Engineer: The target is a SnoaL-like domain-containing protein from Bacteroidota.

Target sequence: MKKLVLLSFAALLIMACQQKDTRYTQNSSEIDVVKKHIENYNTKNYDTSIMADTCKSYFNTKNKPILRKDIIAYHKANDANYTKRGFLSEDQEFEMVVTDNGETWVNAWLDWRATLKESGKVVDMPIHLTYRFIDGKIVREVGFWDPTEIVLALQEIEAQRNITVE

Starting nanobody sequence: QVQLVESGGGVVQPGRSLRLSCAASGFTFSLALMGWYRQAPGKQRELVASISYSGGSTNYADSVKGRFTISRDNSKNTMYLQMNSLKPEDTAVYYCAKLLFLGAVEIKLYWGQGTQVTVSS

Modelled complex:
Amino acid sequence: MKKLVLLSFAALLIMACQQKDTRYTQNSSEIDVVKKHIENYNTKNYDTSIMADTCKSYFNTKNKPILRKDIIAYHKANDANYTKRGFLSEDQEFEMVVTDNGETWVNAWLDWRATLKESGKVVDMPIHLTYRFIDGKIVREVGFWDPTEIVLALQEIEAQRNITVE
Amino acid sequence: QVQLVESGGGVVQPGRSLRLSCAASGFTFSLALMGWYRQAPGKQRELVASISYSGGSTNYADSVKGRFTISRDNSKNTMYLQMNSLKPEDTAVYYCAKLLFLGAVEIKLYWGQGTQVTVSS
């Protein structure tokens, strides 16, 4: 009697653990897609095949997205400012969540480093990226970071050019 | 060297149209965000319209929405501004601009010489 009750209680505990909310994970195929997307960015291998045709990228904005057909040009234009840039392999963190409305999102916390072409200055900044998925494709890319150090450094370089244009 | 040369300005009556052109050189045009700015006498230079790399995304100042159309032809390294239903308040020097951009943040503008548009009755 006591051994049967203990076994029944253990089975219920196992069943309760198995009924854990599956709306959160740190391990998924969508996370693997995001990791590959980040690796492709680091190597400048701009592969948009993982993006839906309607994908929009919102970088430090809510209302001025970059269209899928513009994203490669955006990255290449931005790359022209640096001799080296990329996401560091250390301290990368990823999670996947399913919202109350059934939306699948991958969230990433990353450290970005770049060397400015004109000055040689090295800049480090944390970046938060998040990706909405439908049917294994990215339909929305959202990024937030503090661009202040990069903006000030580039503005200083441009001010020096204006002084020397006599 | 970034070079931007505007053309197509002139003197026109209210309600008429003009088409501005901007010939660009010294950079990879298809990798530049481009825009039109204007400056009326005694006023600060203001954004009129901007256009994405492919031309797929455009933005307009409220004062010109529905009347002006920005476009680009990347094969000709040329940007355009079609200006319809012109008003006296559109009188200004119009400048072609290349945007220097980082992480969705505008850093600096490169300017052309400008072209005068005068709308007078």

Analyst: All structures and binding effects here come from computation, not measurement.

Engineer: Numbering each chain sequentially, what does Y to P at position 53 do in the binder's CDR2?

Analyst: Y53 rests against target D70, A73, Y74 and A77. The candidate is far inferior by the score to the starting design, which remains our template. Proline reaches only D70 and A73, and binder L31 loses target K76. The small ring probably covers too little of this helix.

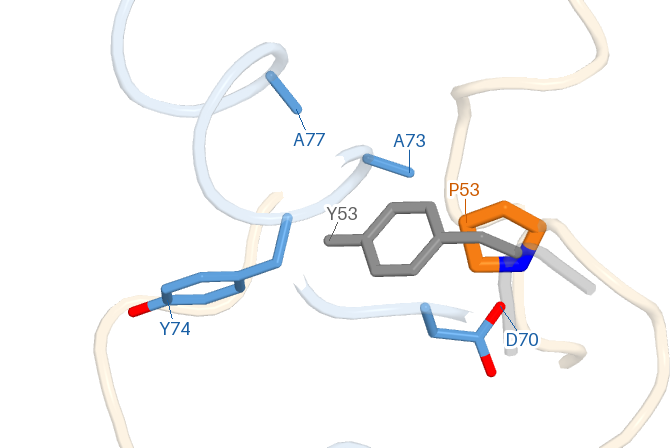
Y to P at position 53, with the old side chain gray, the new one orange and target D70, A73, Y74 and A77 blue. In every panel, a dashed line is a polar contact in that particular model; only those that persist from model to model count as bonds in the text.

Engineer: And L to M at position 102, in CDR3?

Analyst: L102 contacts target I150 and L154. Predicted binding is about the same, so the template keeps leucine. Methionine holds only I150, but may be a similar enough hydrophobic group to serve.

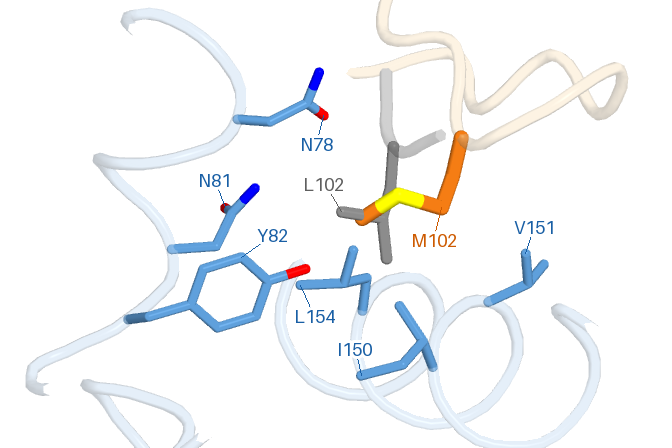
L to M at position 102, with target residues including I150, V151 and L154.

Engineer: What about S to K at position 52, in CDR2?

Analyst: S52 hydrogen-bonds to target D70. This candidate is expected to be a much weaker binder. It has no reliable modelled placement, so its contacts are unknown. Despite the complementary charge, lysine may be unable to reproduce serine's short bond.

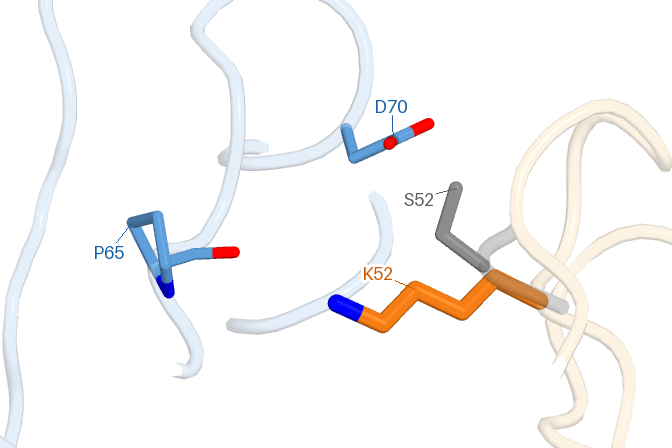
S to K at position 52, beside target P65 and D70.

Engineer: And S to Y at position 52?

Analyst: The same bond to D70 is at stake. The score is about level, and serine stays. Tyrosine gives up the bond but leans on target I66, which may compensate.

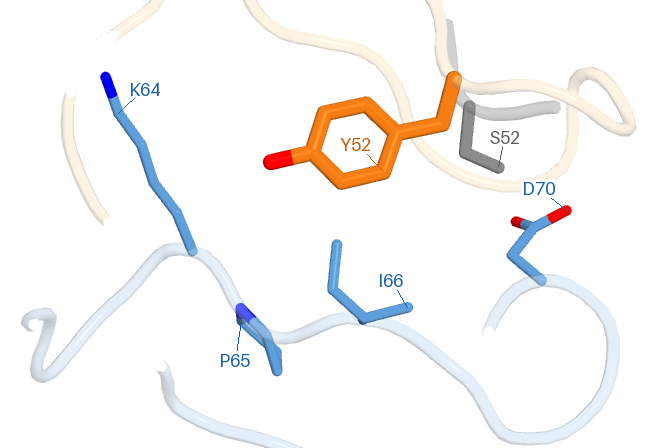
S to Y at position 52, with target K64, P65, I66 and D70.

Engineer: How does S to I at position 57 fare?

Analyst: This CDR2 serine only grazes target P65, L67 and D70. The candidate is inferior by the score and is set aside. Isoleucine sits against P65 and L67, so the added contact does not explain the decline.

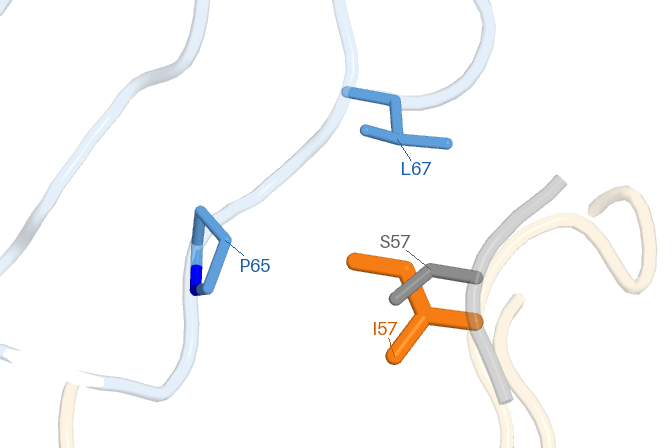
S to I at position 57, near target P65 and L67.

Engineer: What happens with S to G at position 52?

Analyst: Serine's hydroxyl bonds to target D70. The prediction is a much weaker binder, with no dependable bound arrangement. Glycine presumably supplies neither that bond nor tyrosine's substitute packing, and may loosen the loop.

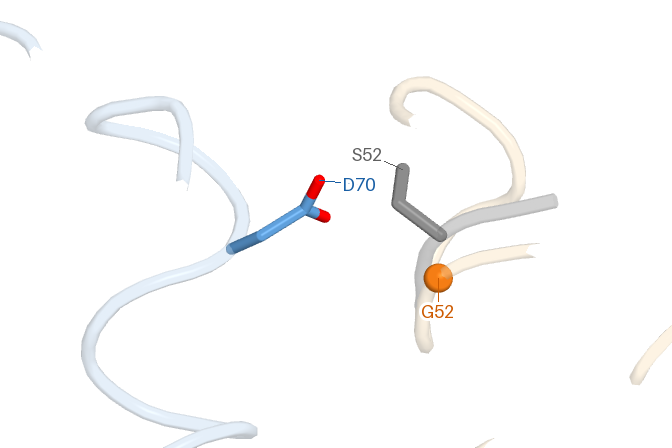
S to G at position 52, with target D70.

Engineer: And V to M at position 105, in CDR3?

Analyst: V105 lies against target V151. This candidate is far inferior by the score, so valine stays. The complex is too uncertain to read contacts from, but a longer side chain may not fit where compact valine does.

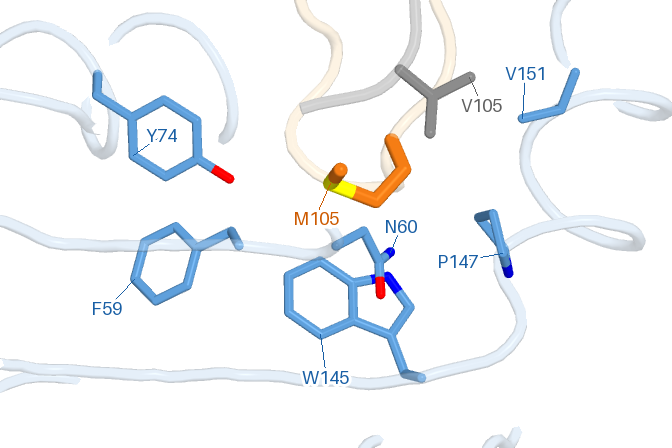
V to M at position 105, overlaid on the template's pose, with target residues including F59, W145, P147 and V151.

Engineer: What does K to P at position 108 do?

Analyst: K108, in CDR3, just brushes target E158 and N162. The candidate is expected to be a much stronger binder and becomes the template. Proline itself only skims E158, but hydrogen bonds appear from the binder's F101 backbone to target N78, its L109 backbone to target R161, and its framework W111 to target E158. Binder Y53 loses target A77, and binder I107 loses target L154. Proline restricts the backbone, so it may hold CDR3 in a shape that lets other residues bond.

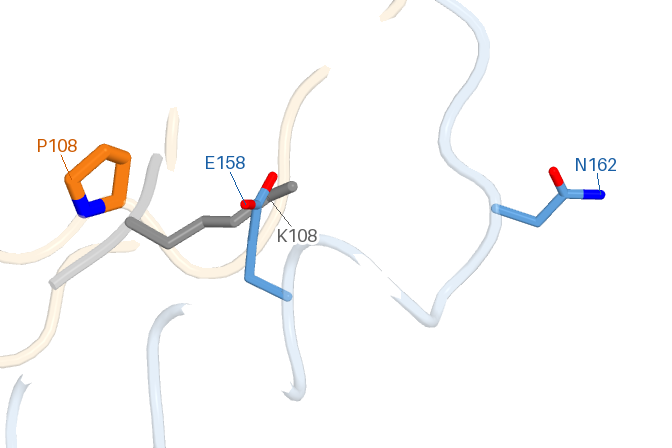
K to P at position 108, beside target E158 and N162.

Engineer: On that template, how about G to N at position 56?

Analyst: G56, in CDR2, has only glancing contact with target L67, K69 and D70. The replacement is inferior by the score and is dropped. Asparagine meets K69, which does not account for the loss; perhaps the turn needs glycine's backbone freedom.

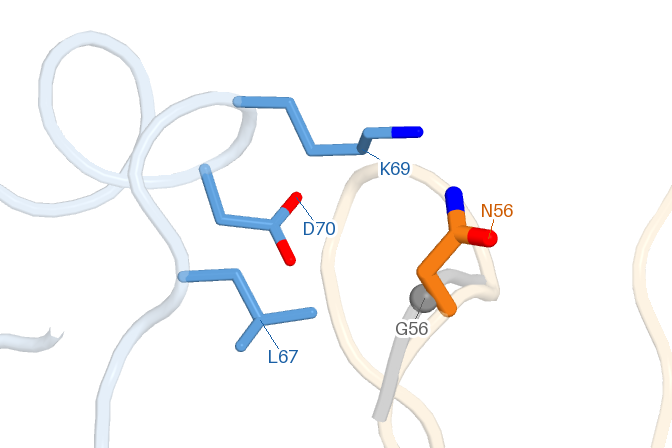
G to N at position 56, with target L67, K69 and D70.

Engineer: And S to G at position 52, now alongside P108?

Analyst: S52 still bonds to target D70 in the template. The candidate is again expected to be a much weaker binder. Glycine makes no lasting contact, and binder S54 loses both its packing against target K69 and its backbone bond to D70. Serine therefore seems to help position its neighbour too.

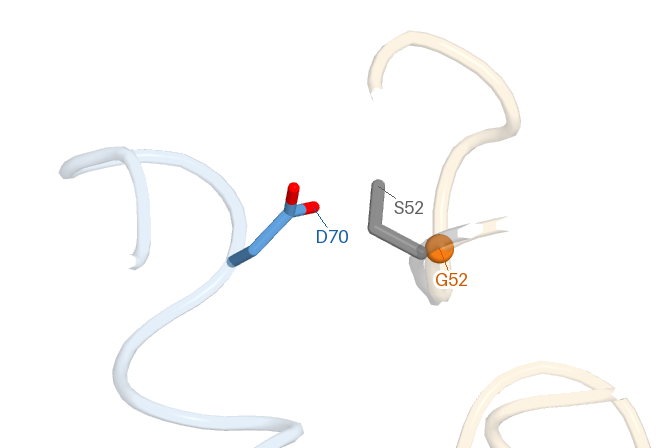
S to G at position 52, next to target D70.

Engineer: What about L to V at position 33, in CDR1?

Analyst: L33 has no consistent contact with the target. This candidate is superior by the score and becomes the template. Valine makes none either, so the effect is probably indirect, perhaps through how the loops settle together. Binder Y53 regains target A77, and binder Y110 gains target E158. Binder L100 shifts from target A77 and N78 to L154, while binder L109 loses its backbone bond to target R161.

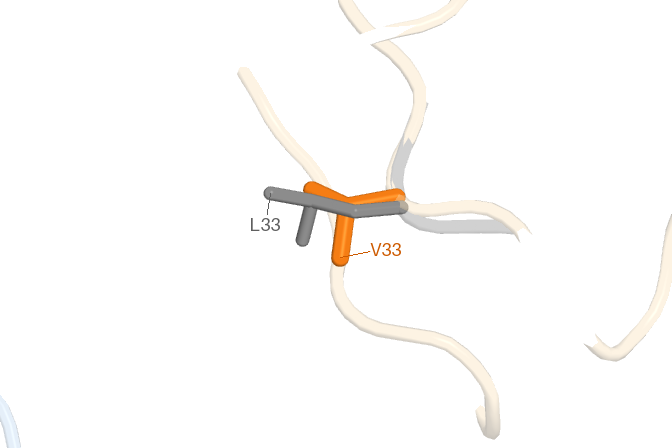
L to V at position 33, with no target residue close enough to draw.

Engineer: With V33 in place, what does Y to P at position 53 give?

Analyst: Y53 spans target D70, A73, Y74 and A77. The candidate is expected to be a weaker binder, so tyrosine stays. Proline keeps all but A77; binder A104 gains target T61, and binder Y110 loses target E158. Reduced coverage of the helix is again a plausible cause.

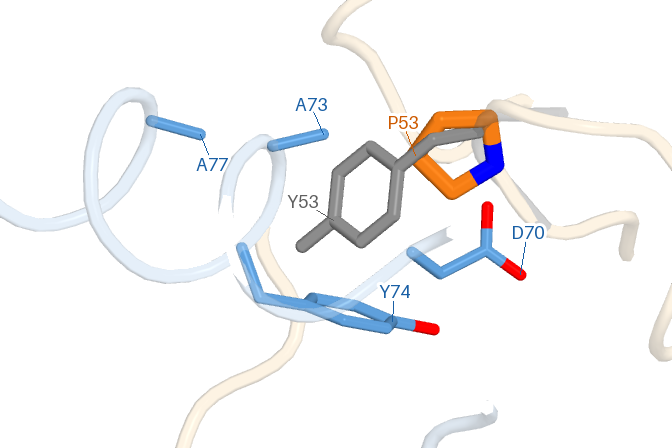
Y to P at position 53, facing target D70, A73, Y74 and A77.

Engineer: And Y to F at position 110, in CDR3?

Analyst: Y110 lies against target E158 and R161 and hydrogen-bonds to R161. The score is essentially unchanged, and the template stands. Phenylalanine, lacking the hydroxyl, retains only E158, which suggests that this bond to R161 contributes little.

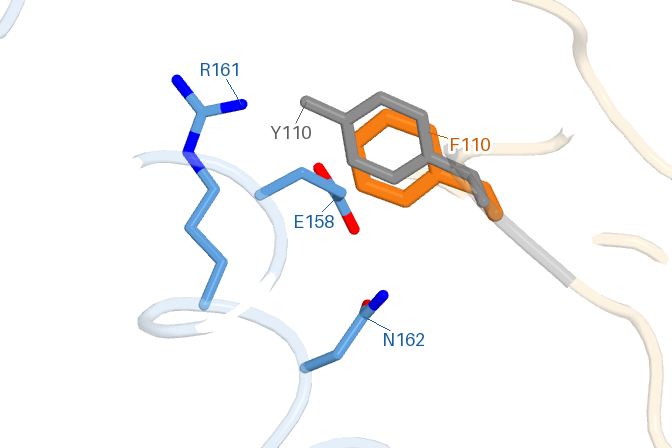
Y to F at position 110, with target E158, R161 and N162.

Engineer: How does F to L at position 101 compare?

Analyst: F101, also in CDR3, touches target I66 and Y74. The replacement is superior by the score and joins the template. Leucine keeps both contacts and makes the backbone bond to target N78, which F101 no longer shows by this stage. Binder L100 returns from target L154 to A77 and N78, and binder L102 picks up target I150. Binder Y53 and Y110 lose target A77 and E158, respectively. The smaller hydrophobic side chain may let the loop seat more comfortably.

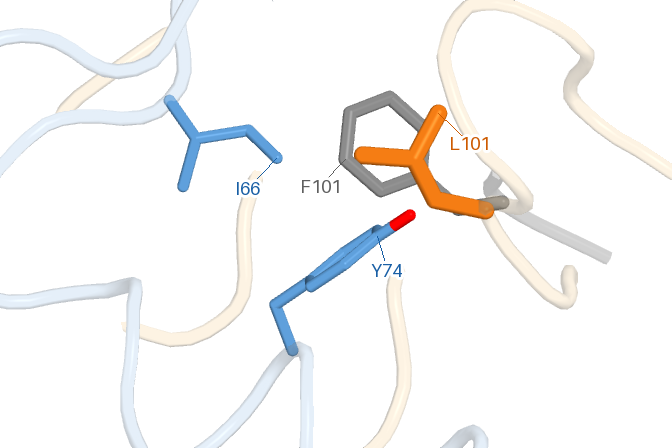
F to L at position 101, beside target I66 and Y74.

Engineer: What about Y to L at position 53?

Analyst: Y53 now contacts target D70, A73 and Y74. The candidate is expected to be a much weaker binder and is not kept. Leucine touches only A73 and A77. Binder S52 loses its bond to D70, and binder L31 loses target A73 and K76. Binder L100 gains target N81 and L154, and binder L102 gains a backbone bond to target N60, apparently without compensating. Like proline, leucine seems a poor substitute for the broad aromatic ring on this helix.

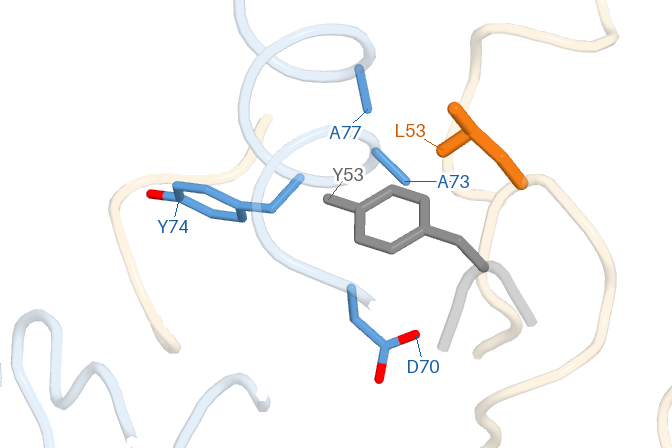
Y to L at position 53, with target D70, A73, Y74 and A77.

Engineer: Which design ranks highest overall?

Analyst: The template carrying K to P at position 108, L to V at position 33 and F to L at position 101. It is far superior to the start by the score, and its interface is confidently predicted.

Its sequence: QVQLVESGGGVVQPGRSLRLSCAASGFTFSLAVMGWYRQAPGKQRELVASISYSGGSTNYADSVKGRFTISRDNSKNTMYLQMNSLKPEDTAVYYCAKLLLLGAVEIPLYWGQGTQVTVSS

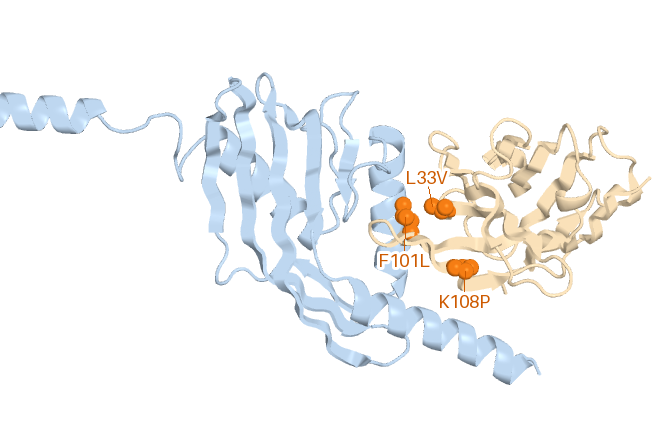
The whole final complex, with the target pale blue, the binder pale orange and side chains that differ from the start as orange spheres.

Engineer: What does this target want from a binder?

Analyst: Around target D70, the predictions favor hydrogen bonds from binder S52 and S54, with aromatic Y53 and hydrophobic L31 covering the helix. Tyrosine is tolerated at position 52.

In CDR3, they favor moderately sized hydrophobic side chains: binder L100 against target A77 and N78, binder L101 against target I66 and Y74, and binder L102, V105, I107 and L109 along the target's I150, V151 and L154 patch. The loop's backbone bonds to target F59, Y74, N78 and R161, while binder W111 bonds to target E158. Binder P108 and V33 are favored despite little or no direct contact, probably for their effect on loop shape. Methionine at 102 and phenylalanine at 110 make little difference.

The predictions argue against lysine or glycine at binder position 52, proline or leucine at 53, and methionine at 105. They also disfavor asparagine at 56 and isoleucine at 57, even though both add contact with the target.